The target is an HTH LytTR-type domain-containing protein from Leptospira perolatii.

Target sequence: MPPIVADGVFLKTVTGPIFIRNDFILFISAEGKHCQVHTKDERIEVIGTLKEVIERTNPVLFKRVHRQYILNLTHLCYIKYSTTSRRHTAVLDDDDKTEVPVSEIYL

The site of interest centres on a target strand running from C77 to S82, followed by the loop residues T83 and T84. Target L73, T74 and L76 lead into the strand, and V60, L61, K97 and the N-terminal residues complete a surface of mixed hydrophobic and polar character.

Starting binder sequence: QEEEEYEKRMEELIKELRKELRKNKFYAPLITENFVWVEIPDPEEDTYYYINVFFEPDSDVKEIIEELKRIKKKVLQ

Backbone model:
């Protein structure tokens, strides 16, 4: 059995620490005092601010793109920028093509 | 010593990548040691797409370019 190199993130929940594989995570959102990890199947509530959470992630794969959002870049199809609305929107590669707002400041 | 060899390989790869991006008319506003961001204008809409490709020091620049072409076709279809 090959050694497990950390291909995921250890995060805190109210019931204890969990390990979530990187490829399972689509994006992470701030919600009140906690964050929500949006996976392919469910949302997982984790303790901490986005700043605290991203420090636990692989910075090659995860990028903060908005005051309230962290993207997993391996699930990013593209960021669409409309010159008319001046809005950036990330489109993810899940079945629903989830859209996440992106702030220019974070680009 | 190992870090210096890594940095040299990465510098050479990025230099070749920039050359091939220009040759293929790709505008890349951001190139890092791990990925390249490329801007794809949609001439039929007031829209731009930013796409990315990850790479490593031993990556083949031609494969990076072909992947960019593939993604470009996908977003513009």
């Amino acid at each position: 059995m090959p050694p497990i190199v950390a291909d995921g993130v250890f995060l805190k929940t109210v019931t204890g620490p969990i390990f979530i594989r990187n490829d399972f995570i689509l994006f992470i959102s701030a919600e009140g005092k906690h964050c929500q990890v949006h996976t392919k199947d469910e949302r997982i509530e984790v303790i901490g601010t986005l700043k605290e959470v991203i420090e636990r992630t692989n910075p090659v794969l995860f990028k903060r793109v908005h005051r309230q959002y962290i993207l997993n870049l391996t699930h990013l199809c593209y960021i669409k920028y409309s010159t008319t609305s001046r809005r950036h929107t990330a489109v993810l590669d899940d079945d629903d093509k989830t859209e996440v707002p992106v702030s220019e400041i974070y680009l | 010593q190992e870090e210096e060899e890594y940095e040299k390989r990465m510098e050479e790869l990025i230099k070749e990548l920039r050359k091939e991006l220009r040759k293929n008319k790709f505008y890349a506003p951001l190139i890092t040691e791990n990925f390249v961001w490329v801007e794809i204008p949609d001439p039929e809409e007031d829209t731009y797409y930013y796409i990315n490709v990850f790479f490593e020091p031993d990556s083949d620049v031609k494969e990076i370019i072909e992947e960019l072409k593939r993604i470009k076709k996908k977003v513009l279809q």

This 77-residue minibinder, built from helices and strands, is the first working design, and it has no reliably predicted placement on the target. Structures and binding changes alike are computed, not measured in the lab. Every substitution is in the binder, and each mutant is made from the current working design and compared with it.

## Mutant 1: positions 34, 50 and 52

The substitutions are N to S at position 34, Y to E at position 50 and N to D at position 52. On this prediction, they would make binding weaker. One shortens a loop side chain, and the others put two acids on the same face of the binder's second strand. The acids may repel each other, but neither design docks convincingly, so the cause stays open.

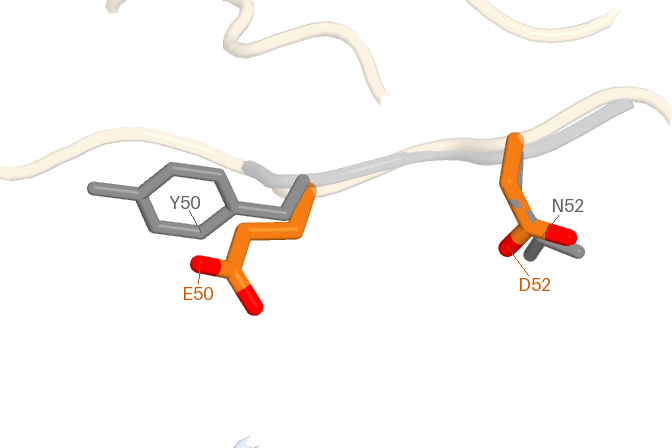
Y to E at position 50 and N to D at position 52, with the old binder laid onto the new pose; old side chains are gray, new ones orange and target residues blue, though none is near enough to draw here. In every panel, a dashed line is a polar contact in that particular model; the text counts only contacts that most of the models share.

## Mutant 2: position 49

Per the model, Y to W at position 49 probably impairs recognition of the target. This second-strand residue stays aromatic but grows and loses its hydroxyl. There is no dependable complex to show which difference matters.

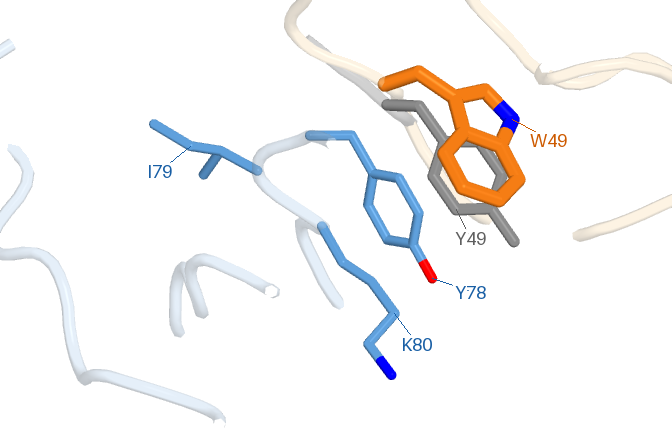
Y to W at position 49, with target Y78, I79 and K80.

## Mutant 3: position 50

With Y to A at position 50, the binder's predicted affinity slips. Alanine removes the ring and is less suited to a strand than tyrosine. Either could contribute, though the binding geometry is too uncertain to identify a lost contact.

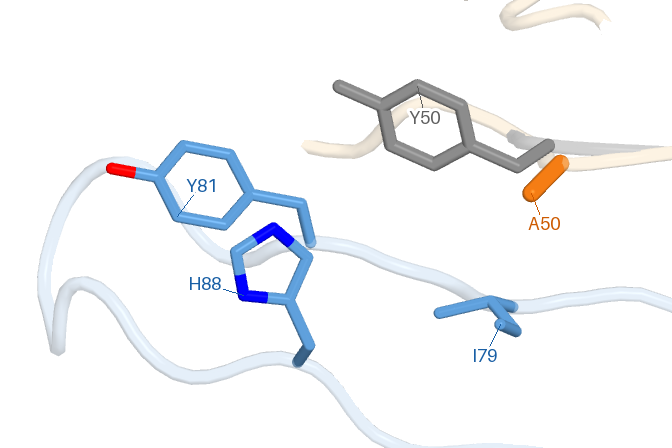
Y to A at position 50, with target I79, Y81 and H88.

## Mutant 4: positions 47, 50 and 75

Combining T to L at position 47, Y to I at position 50 and V to S at position 75 yields a binder expected to grip the target less firmly than the working design. The second strand gains aliphatic side chains while the second helix loses one. With docking still unresolved, their effects cannot be separated.

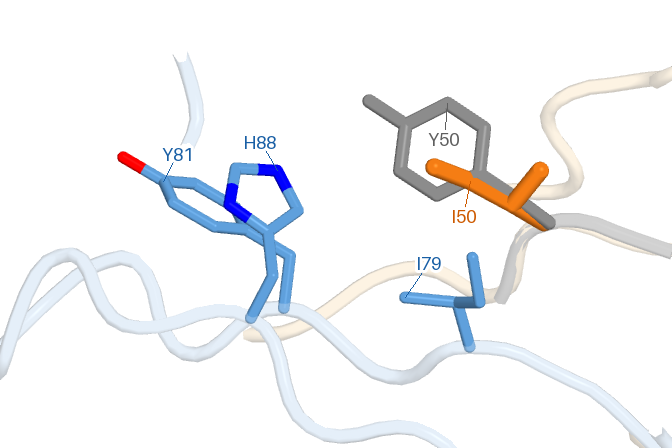
Y to I at position 50, with target I79, Y81 and H88.

## Mutant 5: positions 49, 54 and 75

Carrying Y to F at position 49, F to Y at position 54 and V to Q at position 75, the binder is predicted to bind worse than the working design. One ring on the second strand loses a hydroxyl, another gains one, and a hydrophobic helix residue turns polar. No trustworthy contacts are available to explain the decline.

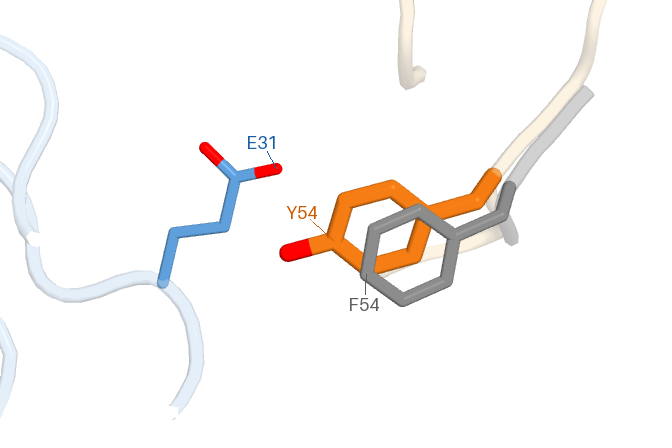
F to Y at position 54, with target E31 and the old binder laid onto the new pose.

## Mutant 6: position 48

On this prediction, Y to W at position 48 would leave binding about the same. The larger ring seems tolerated at this point on the second strand, although tolerance says little while the binder has no settled position. The substitution is not kept.

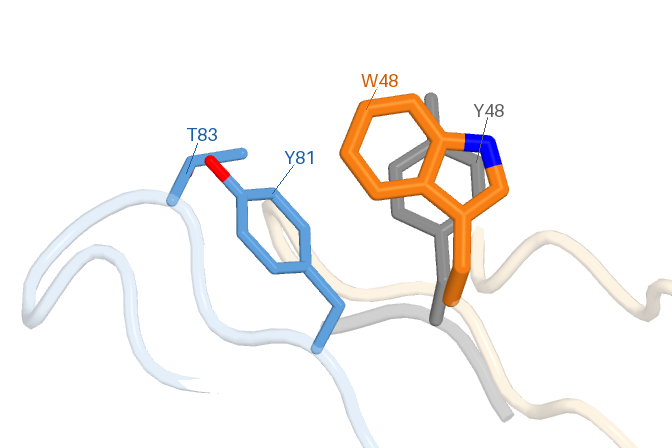
Y to W at position 48, with target Y81 and T83.

## Mutant 7: position 52

Per the model, N to A at position 52 probably weakens recognition of the target. The second strand loses an amide that can both donate and accept hydrogen bonds. A polar role is plausible, but these uncertain structures establish no partner for it.

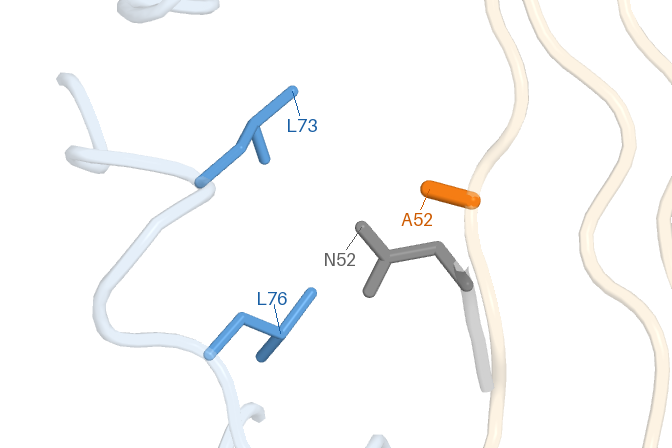
N to A at position 52, with target L73 and L76.

## Mutant 8: positions 46, 48 and 49

Where D to V at position 46, Y to W at position 48 and Y to M at position 49 are made together, computed affinity drops. The second strand gives up a charge and an aromatic ring. Since tryptophan at 48 is neutral alone, suspicion falls on the other two substitutions or on the combination, with no reliable interface to decide.

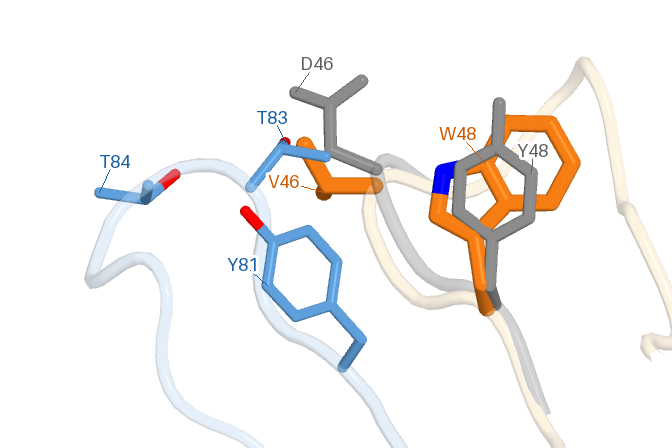
Y to W at position 48 and D to V at position 46, with target Y81, T83 and T84.

## Mutant 9: positions 34, 48 and 50

Making N to Q at position 34, Y to L at position 48 and Y to L at position 50 yields a binder modelled to grip about as firmly as the working design. Leucine may preserve enough hydrophobic bulk on the strand, or the longer loop residue may offset a loss. Placement remains ambiguous, and the starting sequence is still the working design.

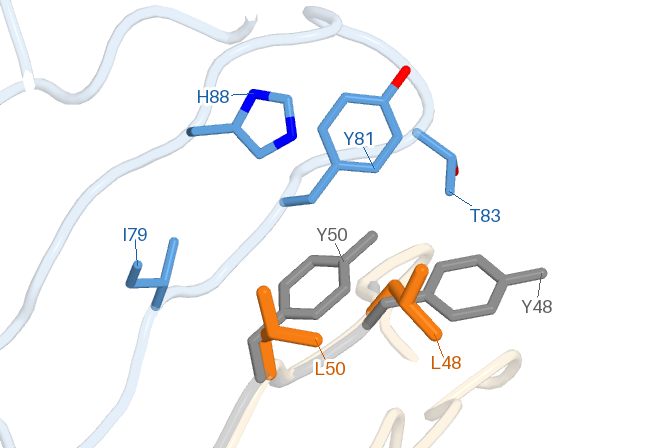
Y to L at positions 48 and 50, with target I79, Y81, T83 and H88.

## Mutant 10: positions 7, 51 and 74

Carrying E to K at position 7, I to L at position 51 and K to E at position 74, the binder is predicted to bind far better than the working design. A well-defined complex now appears. Binder E74, on the second helix, forms a salt bridge with target K97. Binder L51, on the second strand, only grazes target C77 and Y78, and binder K7, on the first helix, makes no consistent contact.

The charge reversal at 74 is an appealing explanation, since a lysine there would face another positive charge in this arrangement. The mutant does not isolate it, however. All three substitutions enter the working design.

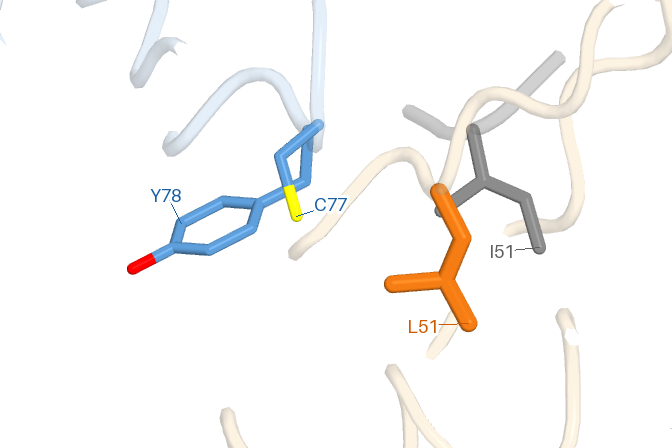
I to L at position 51, with target C77 and Y78.

## Mutant 11: positions 50, 51 and 54

The substitutions are Y to K at position 50, L to H at position 51 and F to L at position 54. On this prediction, they would make binding far weaker. In the working design, binder Y50 shares a backbone hydrogen bond with target I79, binder L51 brushes target C77 and Y78, and binder F54 rests against target V60, L61 and T74. The mutant no longer docks reliably, perhaps because a more polar, less aromatic strand suits this largely hydrophobic patch poorly.

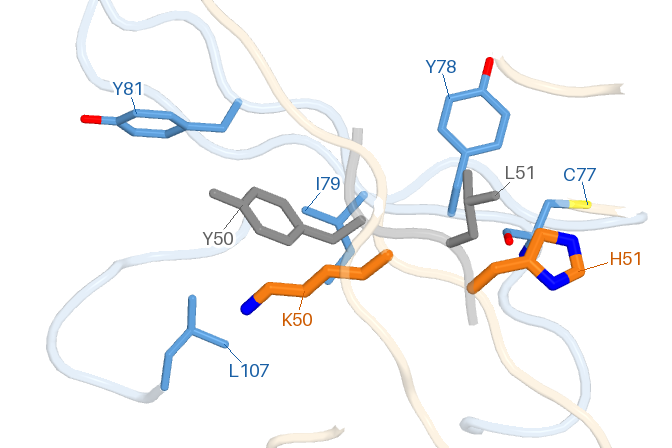
Y to K at position 50 and L to H at position 51, with target C77, Y78, I79, Y81 and L107.

## Mutant 12: position 34

Per the model, N to H at position 34 probably enhances recognition of the target. This loop residue lies against target V60 before and after, and the imidazole ring may offer the valine a broader surface than the amide does. Elsewhere, binder F54 gains contact with target L73 while binder W37 leaves target L107, so a shift in fit could also contribute. H34 joins the working design.

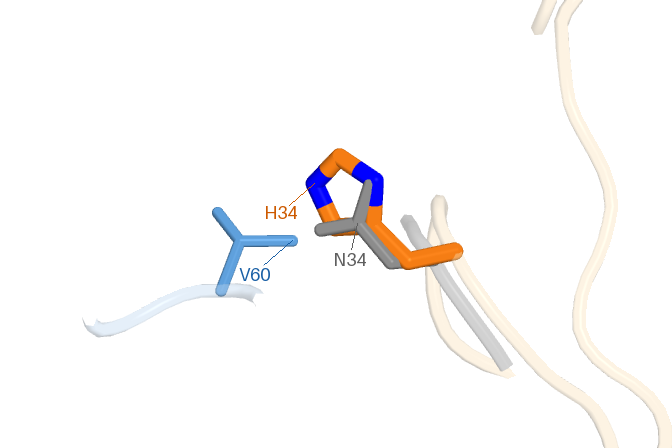
N to H at position 34, with target V60.

## Mutant 13: position 50

With Y to R at position 50, predicted affinity falls steeply. The backbone hydrogen bond to target I79 survives, so the contacts do not account for the loss. One possibility is that a flexible, charged side chain is a poor neighbour for that isoleucine.

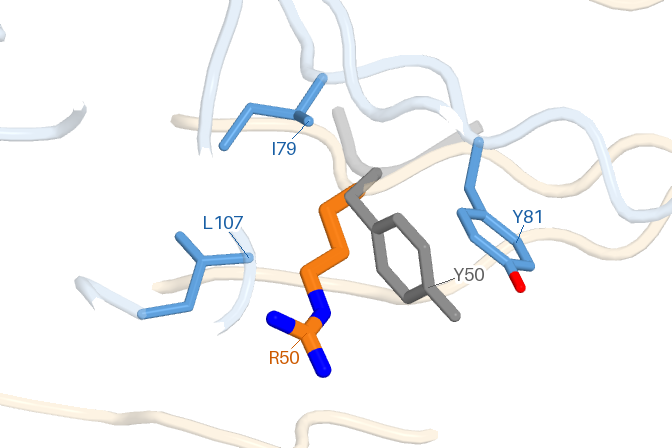
Y to R at position 50, with target I79, Y81 and L107.

## Mutant 14: positions 46, 49 and 71

Combining D to T at position 46, Y to W at position 49 and I to V at position 71 yields a binder expected to grip far less firmly than the working design. Beforehand, binder D46 hydrogen-bonds with target T83 and touches T84, binder Y49 lies against target Y78 and K80, and binder I71 reaches from the second helix to target C77 and Y78. Afterwards, no clear binding mode remains. Tryptophan at 49 is also unfavorable in mutant 2, but here the lost acid and the shorter helix side chain may share the blame.

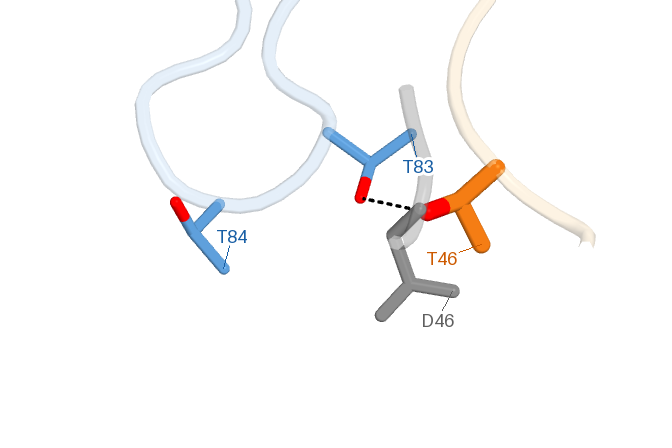
D to T at position 46, with target T83 and T84.

## Mutant 15: positions 47, 50 and 52

Carrying T to F at position 47, Y to M at position 50 and N to F at position 52, the binder is computed to bind far worse than the working design. Before the change, binder T47 touches target K80, and binder Y50 and N52 pair through their backbones with target I79 and C77. The asparagine also hydrogen-bonds to the backbone of target L73 and L76. The mutant cannot be placed with confidence, possibly because the new phenyl rings crowd the paired strands.

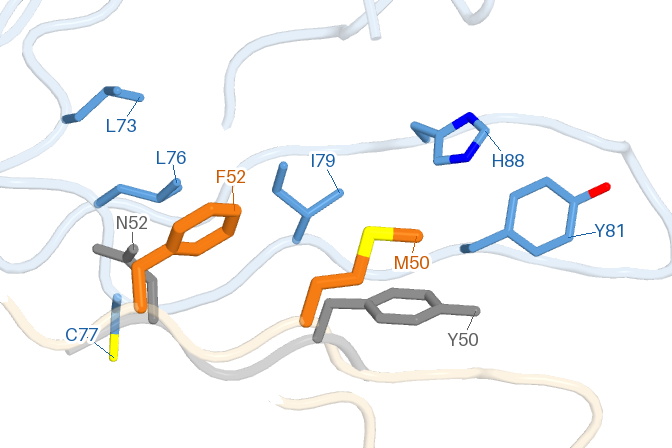
Y to M at position 50 and N to F at position 52, with target L73, L76, C77, I79, Y81 and H88.

## Mutant 16: position 74

On this prediction, E to W at position 74 would make binding much weaker. The salt bridge with target K97 disappears, and the indole only skims that lysine and target Y78. Binder D46 also loses contact with target T84, as does binder I71 with target C77. This single substitution suggests that complementary charge is worth more here than bulk.

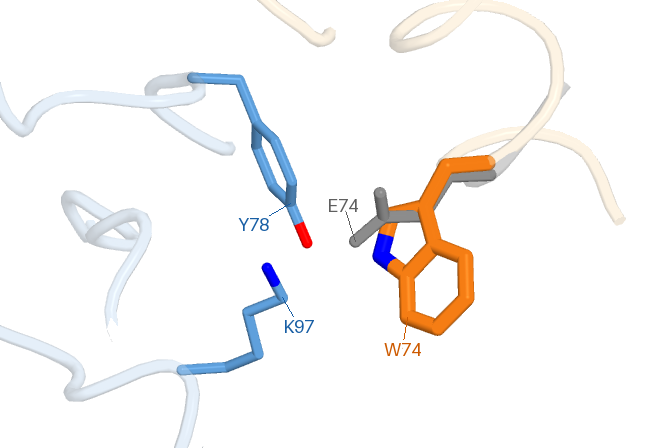
E to W at position 74, with target Y78 and K97.

## Mutant 17: position 28

Per the model, A to D at position 28 probably improves recognition of the target. Neither loop residue makes lasting contact with the target, so the effect appears indirect. Binder Y6 now meets target M1, and binder F35 gains target V60 and T74. Meanwhile, binder F54 leaves target L61, and binder N52 loses its hydrogen bonds to target L73 and L76, which suggests they are dispensable. D28 is carried into the working design.

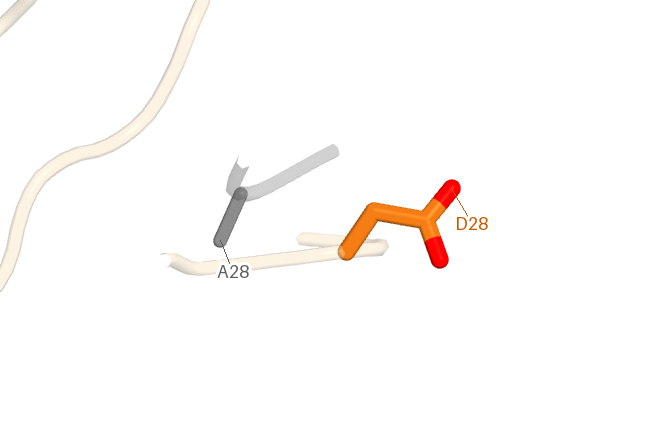
A to D at position 28, with no target residue near enough to draw.

## Mutant 18: positions 35, 48 and 75

Where F to L at position 35, Y to A at position 48 and V to I at position 75 are made, modelled affinity drops sharply. On the first strand, binder L35 keeps target L73 but loses V60 and T74. Binder A48 retains the backbone bond to target Y81 but gives up the ring's packing against Y81 and T83. Binder I75 meets target Y78 just as valine does, while contacts shift around binder Y50 and F54. The missing rings are a likely cause, though neither is isolated.

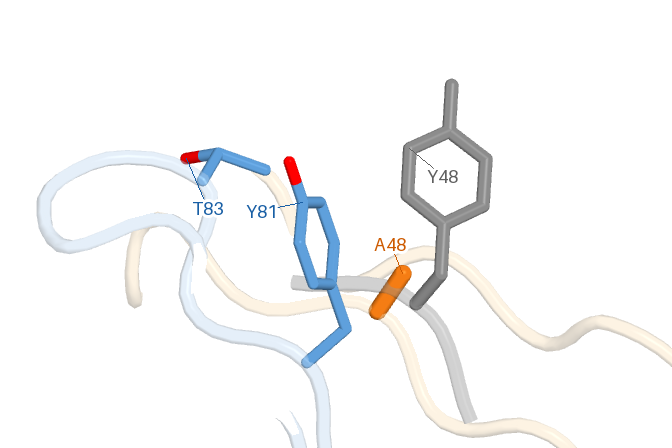
Y to A at position 48, with target Y81 and T83.

## Mutant 19: position 51

L to F at position 51 yields a binder predicted to hold the target far less firmly than the working design. Leucine's glancing contact with target C77 and Y78 becomes fuller packing against Y78, and binder F54 gains target L73. However, binder F35 loses target V60 and T74, and binder N52 no longer rests on target L76. The larger ring may win its local contact at the expense of the wider fit.

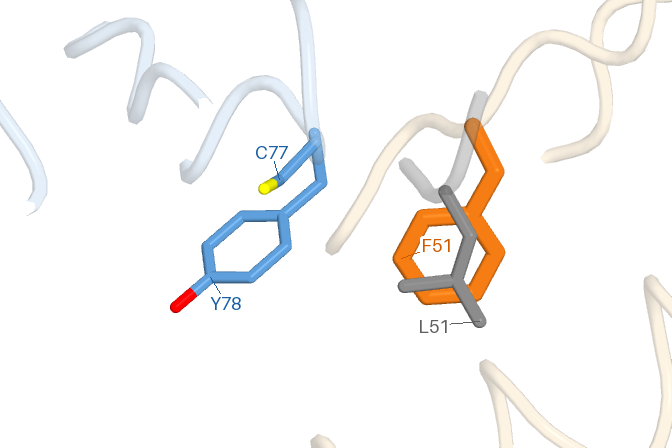
L to F at position 51, with target C77 and Y78.

## The final design

The best design overall is mutant 17, predicted to bind far better than the start and with a confidently modelled interface. It carries E to K at position 7, A to D at position 28, N to H at position 34, I to L at position 51 and K to E at position 74.

Final sequence: QEEEEYKKRMEELIKELRKELRKNKFYDPLITEHFVWVEIPDPEEDTYYYLNVFFEPDSDVKEIIEELKRIKKEVLQ

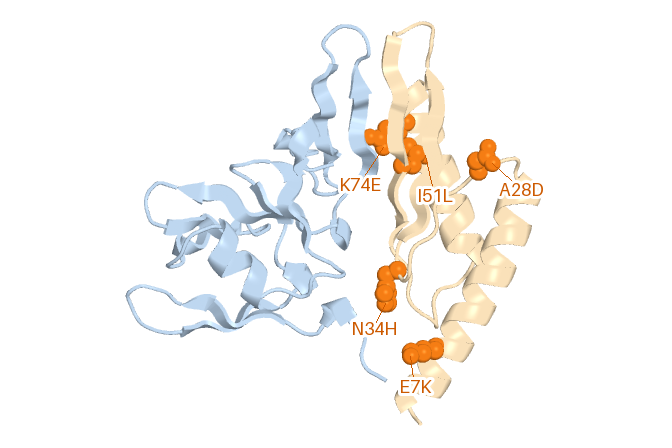
The whole final complex, with the target pale blue, the binder pale orange and side chains that differ from the start as orange spheres.

## What this target wants

The predictions favor a binder strand paired with the target's own: binder D46, Y48, Y50 and N52 form backbone hydrogen bonds with target T83, Y81, I79 and C77, respectively. Pairing alone seems insufficient. Tyrosines at binder 48, 49 and 50 cover target Y78 through Y81, with a compact asparagine at binder 52 and leucine preferred to phenylalanine at binder 51.

Beside the strand, the favored design sets rings against hydrophobic patches: binder H34 and F35 at target V60, binder W37 at target L76 and I79, and binder F54 at target I4 and V5. Its second helix presents aliphatic I71 and V75 to target Y78 and an acid at 74 to target K97. Aspartate at binder 28 appears to help indirectly.

In the binder, the predictions argue against arginine at 50, phenylalanine at 51 and tryptophan at 74. They also disfavor alanine at 50 or 52 and tryptophan at 49, though on less certain structures, and removing the rings at 35 and 48 together, though that is tested only alongside a third substitution.